Nanobody substitutions against a putative quinol monooxygenase

The target is a putative quinol monooxygenase from Marinifilaceae, or possibly one domain of it: MKDQKISIVARILVREGEADTVKAELLKLADLSKSDKGCINYDLHQDKENSNLFFVYENWKNPDALQKHVESTHFTEYMKATELATEEFVVNKMIHIA

The starting nanobody, numbered sequentially along its chain, is: QVQLVESGGGLVQAGGSLRLSCAASGSTNSRDVLGWYRQAPGKERELVAAINSSGDTLYADSVKGRFTISRDNAKNTVYLQMNSLKPEDTAVYYCNFRPFFLMNSGVLSFDYWGKGTPVTVSS

Predicted complex (target, then binder):
């Protein structure tokens, strides 16, 4: 379904001692991503019990919007800045069902 | 699937040097981190050094200035040059590969590990 809204939950686990560095990069990424064409929302969360664990809840108007987001300079710069500090980066693409 | 083959471990006197290598095969991927971890008996596995595909590096404080990580992207091989070795460096050293994929169902950032190569530094 080419025009179907895509929901995203991203789980990001950061190496011990790197949480503040990655948080700063995530805040920058989130701010820029909210202006990407087709971005409905881009909501960054930090786990209450594990300061090294972040979640991003995102909705995109269609698959093309999501693809342009992951090809963007701000996404690529985020990855370059944080990949040494990132232990897990898991993205679940979802369809809203209820 | 990714296969990791380590070499270069052994017994060395304090103050000596060793060079570890690890070839990663079975994955072609534009973003990844290659690294070395170590585990001494009775201790948790700890990061020693990591390097991304652009050549940026990260070192544990305990090895800064003594160890150098490098990679050969054409061979997909990571190296660890260990100089000024101390008895405290005695451990099993593990090669680590952490790919970052953007996929339809998720990103796999879980680690691939080698079998380990023992390093013993005698006093």

Every structure and outcome here comes from computation, and no affinity has been measured.

What happens with L58Y and G106I? The binder's Leu58, in CDR2, grazes the target's Arg15, Glu18 and Leu84, while Gly106, in CDR3, brushes target Val91. Computed binding goes down, so the starting design remains the parent sequence. The variant has no reliable pose, leaving it unclear whether either larger side chain is responsible.

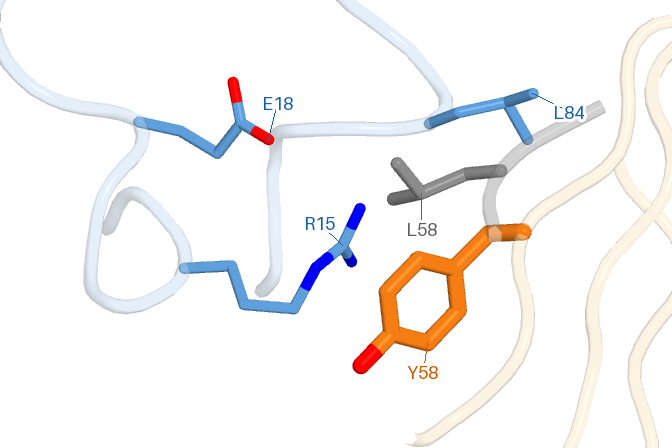
L58Y near target Arg15, Glu18 and Leu84, with the old side chain gray, the new one orange and the target's residues blue. Here and below, any dashes link polar atoms that lie close in one sampled model; the text counts only contacts that most of the models share.

How do N29D and N104G fare? The binder's Asn29, in CDR1, makes no consistent contact, and Asn104, in CDR3, only skims target Lys93. The pair is predicted to be harmless, ranking about level with the parent sequence, and is not kept. Asp29 makes no steady contact either, while Gly104 hydrogen-bonds to Lys93 through its backbone. Binder Phe101 gains packing against target Phe89 and Val91, as does Met103 against Val70, but binder Val33, Phe100 and Val107 lose theirs against Leu84, Glu83 and Phe89, respectively. The gains and losses may cancel.

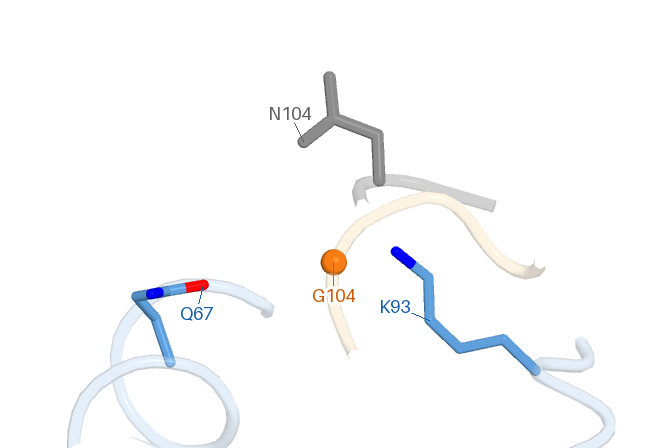
N104G with target Gln67 and Lys93, the old binder laid onto the new pose.

What about G55L with S105G? The binder's Gly55, in CDR2, has no steady contact, and Ser105, in CDR3, lightly touches target Val91. Predicted affinity increases, and this becomes the parent sequence. Leu55 finds no lasting partner, but the backbone of Gly105 hydrogen-bonds to Gln67 in a target helix. Glycine's small size and flexibility may let the loop approach that helix, although the trial does not separate the two substitutions.

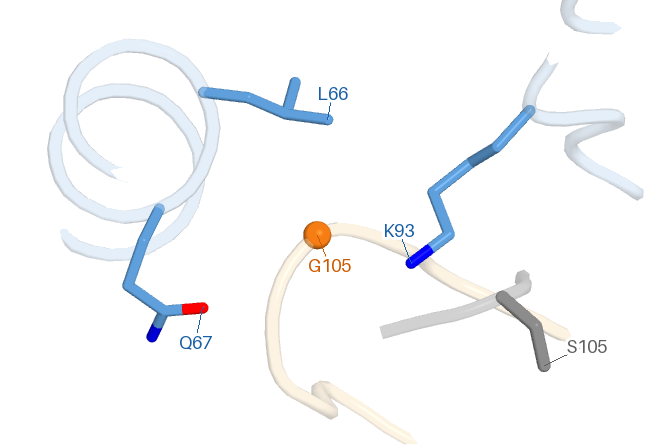
S105G with target Leu66, Gln67 and Lys93, the old binder laid onto the new pose.

What follows when D56R accompanies L58Y? In the binder's CDR2, Asp56 grazes target Leu84, and Leu58 grazes Arg15 and Leu84. The variant ranks far worse and is dropped. It reverses a charge and adds a ring close by, but without a dependable pose, contacts cannot explain the loss.

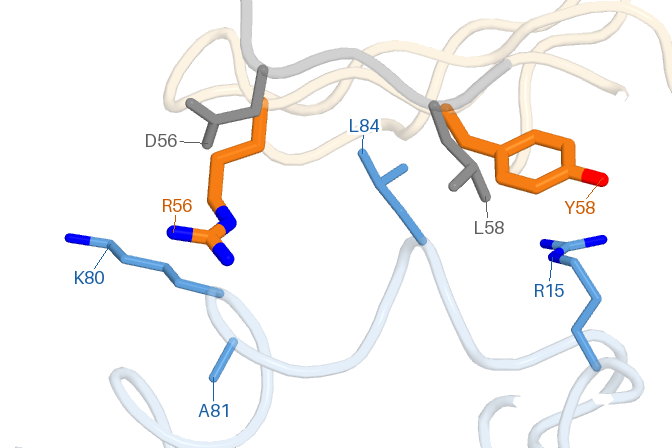
L58Y and D56R with target Arg15, Lys80, Ala81 and Leu84.

How does L58F do alongside I51V? Both binder positions are in CDR2, where Ile51 brushes target Leu84 and Leu58 brushes Arg15 and Leu84. Computed binding goes down sharply, and the parent sequence stands. The complex cannot be placed with confidence. A ring at 58 has so far always come with another substitution, so these losses do not establish that the position excludes one.

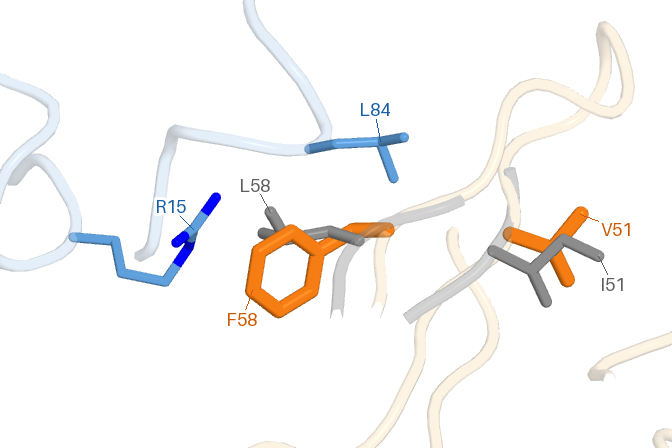
L58F and I51V with target Arg15 and Leu84.

What comes of G106I with S109Q? In the binder's CDR3, Gly106 skims target Val91 and Lys93. Ser109 rests against Phe89 and hydrogen-bonds to its backbone, including through its own backbone. The pair is predicted to be helpful and joins the parent sequence. Ile106 packs against Val91 and Lys93, while Gln109 bonds to the backbone of target Glu87 instead. Binder Leu58 settles against Leu84, and Phe100 loses its packing with Phe89. Isoleucine plausibly covers nonpolar strand surface that glycine leaves bare, though its loss with L58Y in the first trial suggests that any benefit depends on context.

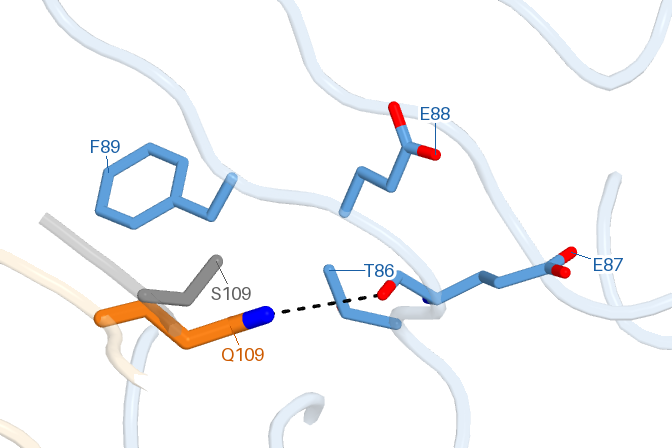
S109Q with target Thr86, Glu87, Glu88 and Phe89.

What do A50L, R98H and G105L do together? The binder's Ala50, in CDR2, grazes target Leu84. Arg98, in CDR3, hydrogen-bonds to the backbone of Thr86 and Glu87, despite lying near the target's similarly charged Arg15. Gly105 has its backbone bond to Gln67. Predicted affinity decreases greatly, and none is kept. No reliable pose emerges. Histidine may be too short to replace arginine's bonds, and either leucine could crowd a spot that held a tiny residue.

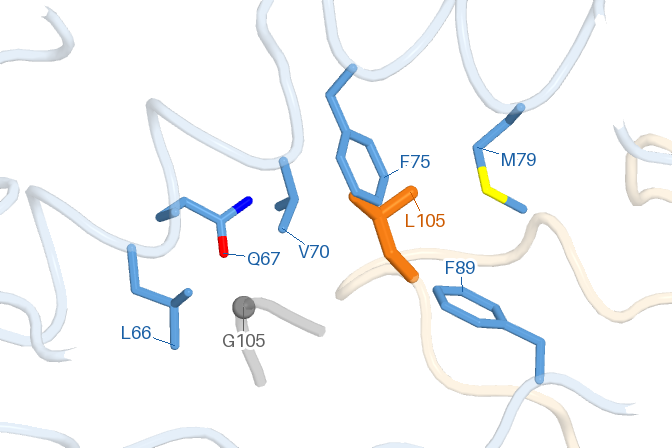
G105L with target Leu66, Gln67, Val70, Phe75, Met79 and Phe89, the variant laid onto the earlier design's pose.

What is the effect of T57Y and R98L? The binder's Thr57, in CDR2, barely meets target Leu84, while Arg98 bonds to the Thr86 and Glu87 backbone near Arg15. The combination is predicted to be very harmful and is discarded, with no trustworthy pose. Leucine removes the positive charge beside Arg15, but its side chain cannot donate hydrogen bonds. Those bonds may matter more than the repulsion, although Tyr57 could also contribute.

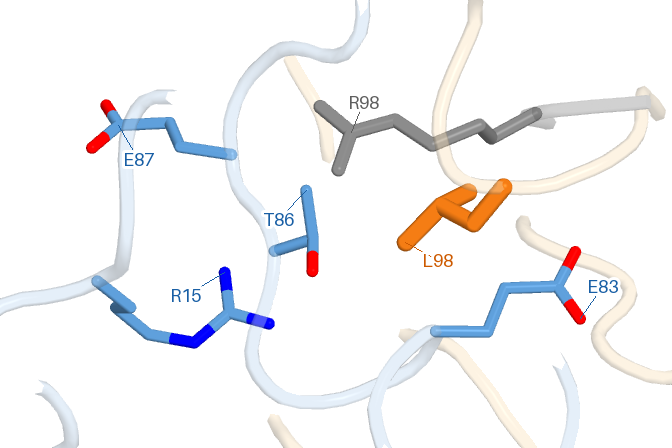
R98L with target Arg15, Glu83, Thr86 and Glu87.

How do D56S, R98E and G105N compare with the parent sequence? The binder's Asp56 brushes target Leu84, Arg98 bonds to the backbone of Thr86 and Glu87, and Gly105 bonds to Gln67. The variant ranks much worse, lacks a convincing pose and is set aside. Glutamate might attract target Arg15, but it cannot donate hydrogen bonds to backbone carbonyls. Asparagine at 105 may also restrict the loop.

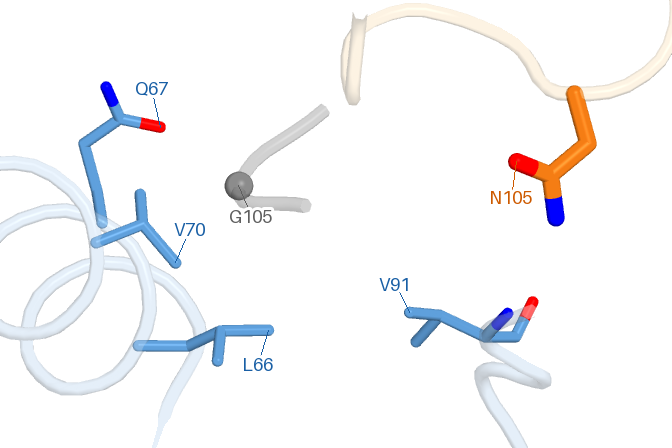
G105N with target Leu66, Gln67, Val70 and Val91, the variant laid onto the earlier design's pose.

And R98E paired with I51Y? Here the binder keeps Gly105, changing Arg98, with its bonds to target Thr86 and Glu87, and Ile51, which skims Leu84. Computed binding goes down steeply, so the parent sequence is unchanged. The pose is again uncertain. Losing arginine is a recurring suspect, but position 51 usually points into a nanobody's core, where tyrosine could disturb the fold.

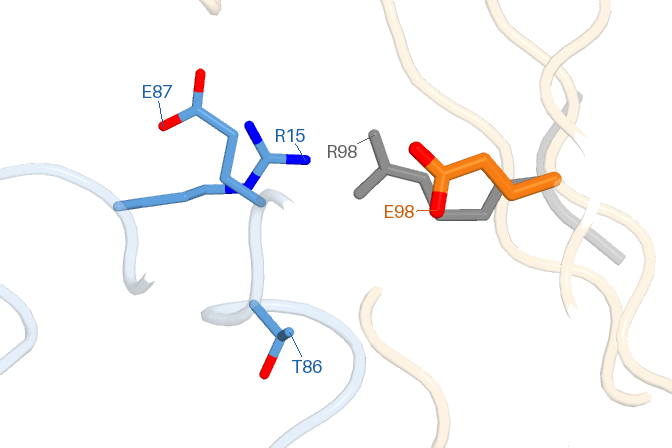
R98E with target Arg15, Thr86 and Glu87, the variant laid onto the earlier design's pose.

Where do I51T, R98H and V107T lead? The binder's Ile51 grazes target Leu84, Arg98 bonds to Thr86 and Glu87, and Val107, in CDR3, packs against Phe75 and Phe89. Predicted affinity decreases markedly, and the variant, which has no dependable pose, is dropped. Threonine resembles valine in shape but would bring a hydroxyl against nonpolar rings. Each replacement of Arg98 has accompanied a large loss, which suggests it matters, though none changes it alone.

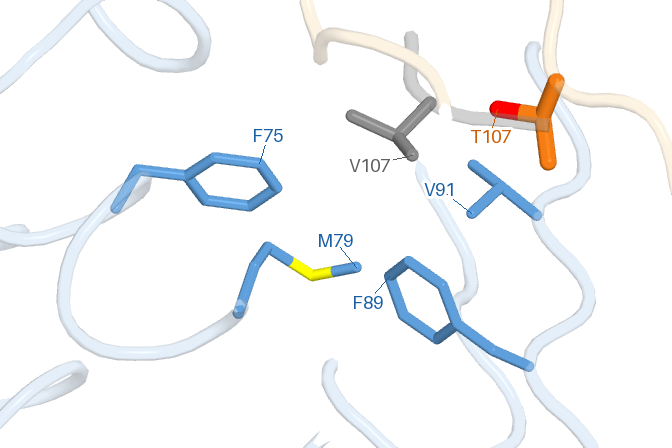
V107T with target Phe75, Met79, Phe89 and Val91, the variant laid onto the earlier design's pose.

What happens when G105H comes with Q109R? The binder's Gly105 bonds through its backbone to target Gln67, and Gln109 bonds to the backbone of Glu87. This pair ranks far worse and is not carried forward. No pose is reliable enough to show why. Histidine, leucine and asparagine at 105 all appear in losing variants, consistent with limited room there, but Arg109 may share responsibility.

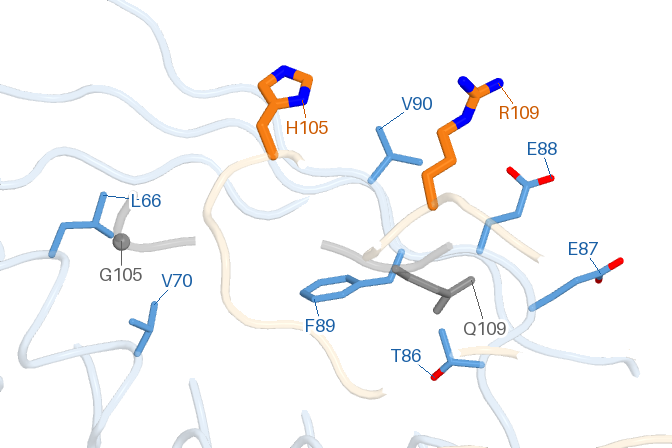
G105H and Q109R with target Leu66, Val70 and Thr86 through Val90, the variant laid onto the earlier design's pose.

How do A50W and T57I turn out? The binder's Ala50 and Thr57, both in CDR2, make only glancing contact with target Leu84. Together the substitutions are predicted to be strongly harmful, and the parent sequence stays. The complex is poorly defined. Tryptophan, like leucine earlier, may be too bulky for position 50, since a light contact need not mean spare room. Position 57 also changes, so that remains an inference.

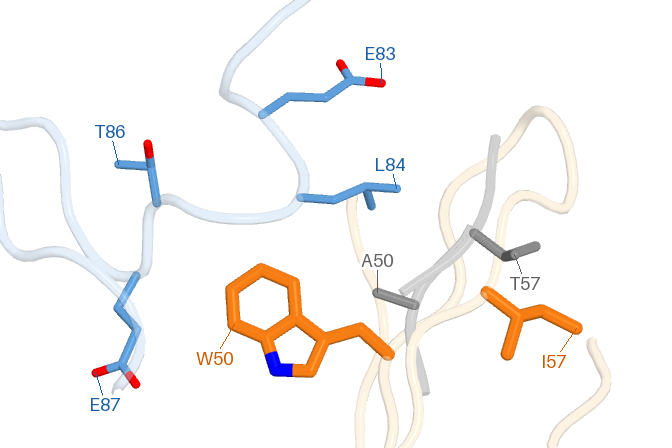
A50W and T57I with target Glu83, Leu84, Thr86 and Glu87.

What results from I51K and N52I? In the binder's CDR2, Ile51 brushes target Leu84, while Asn52 hydrogen-bonds to Glu83 and packs against Glu83 and Leu84. Computed binding goes down a long way, and both are discarded. Although no credible pose is available, isoleucine's side chain cannot make asparagine's hydrogen bond, and lysine may put a charge into the binder's core. Either could account for the loss.

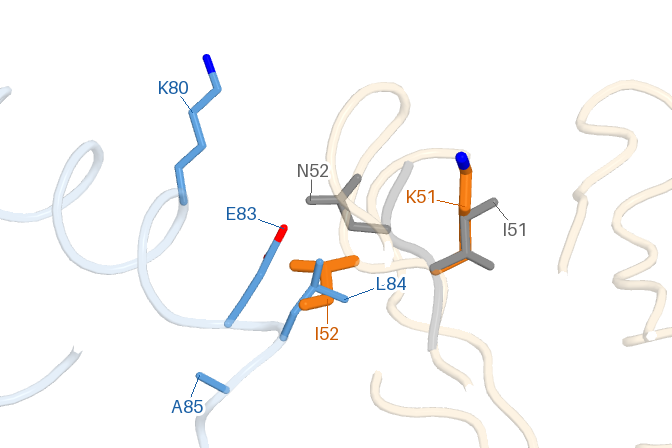
N52I and I51K with target Lys80, Glu83, Leu84 and Ala85, the variant laid onto the earlier design's pose.

What about D56R with P99V and F110E? The binder's Asp56 grazes target Leu84, and Pro99 and Phe110, in CDR3, have no steady target contact. The variant ranks better and becomes the parent sequence. Arg56 still only grazes Leu84, and neither Val99 nor Glu110 finds a lasting partner, so contacts do not explain the gain. Arg56, earlier part of a large loss, is evidently tolerated in this setting.

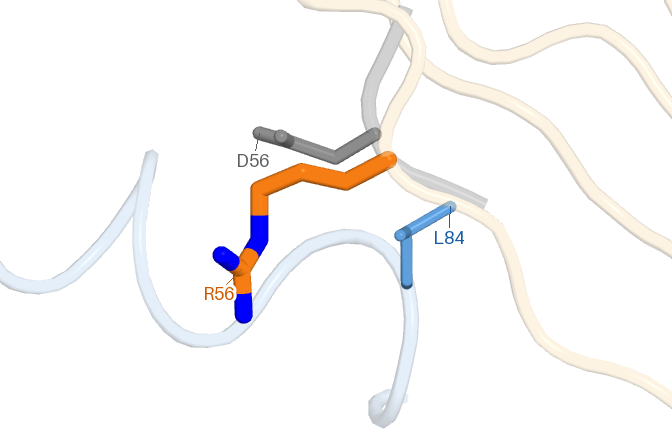
D56R with target Leu84.

How does L58Y fare with D32N and F100W? The binder's Leu58 now packs against target Leu84, Asp32 in CDR1 has no steady contact, and Phe100 in CDR3 packs against Met79 and Glu83. Predicted affinity increases, and all three are kept. Tyr58 packs against Arg15 and Glu18 and hydrogen-bonds to the backbone of Glu16. Trp100 retains phenylalanine's partners, Asn32 makes no steady contact, and binder Arg31 gains packing against Glu83. Tyrosine's ring and hydroxyl appear to suit this polar patch, but its earlier losses suggest that the surrounding sequence matters, and no substitution here can take sole credit.

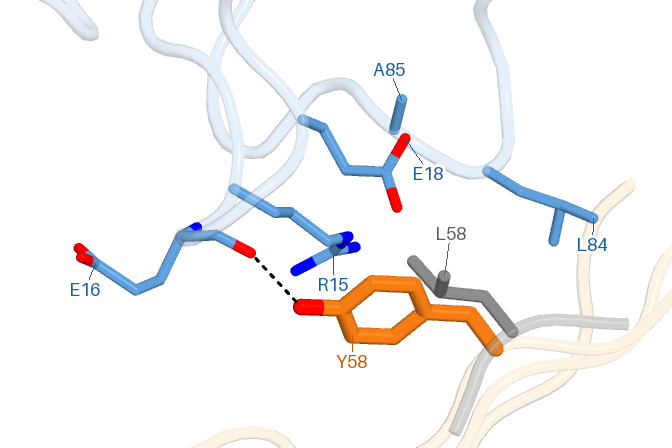
L58Y with target Arg15, Glu16, Glu18, Leu84 and Ala85.

This last variant is the best overall, ranking far better than the start with a confidently predicted interface: QVQLVESGGGLVQAGGSLRLSCAASGSTNSRNVLGWYRQAPGKERELVAAINSSLRTYYADSVKGRFTISRDNAKNTVYLQMNSLKPEDTAVYYCNFRVWFLMNGIVLQEDYWGKGTPVTVSS

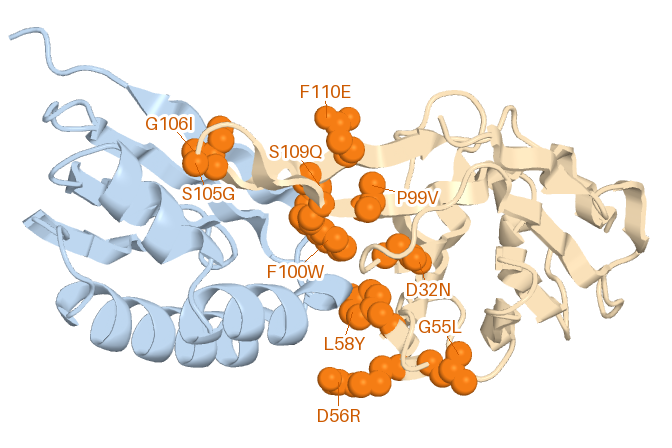
The final complex, with the target pale blue, the binder pale orange and side chains that differ from the start as orange spheres.

What does this target want from a binder? Along the target helix bearing Met79, Glu83 and Leu84, the predictions favor a mix of packing and polar partners. Binder Arg31 forms a salt bridge with Glu83, Asn52 hydrogen-bonds to it, and Val33 and an aromatic residue at 100 cover the helix surface. Target Arg15 is met by a hydrogen bond from framework Tyr37 and packing from Leu47 and, in the final sequence context, Tyr58.

In CDR3, the predictions favor hydrogen-bond donors for the target's backbone: Arg98 for Thr86 and Glu87, and Gln109, which reaches Phe89 in the final model. They also favor nonpolar side chains, with Leu102 against target Val70 and Glu71, Ile106 against Val91 and Lys93, and Val107 against Phe75 and Phe89. The backbones of Asn104 and Gly105 bond to Lys93 and Gln67, respectively.

The predictions disfavor variants that replace Arg98, enlarge Ala50 or Gly105, change Ile51 or Thr57, remove the hydrogen bond of Asn52, or make Val107 polar. All of these cautions come from combined substitutions, and L58Y, G106I and D56R show that the same substitution can appear in both a predicted loss and a predicted gain.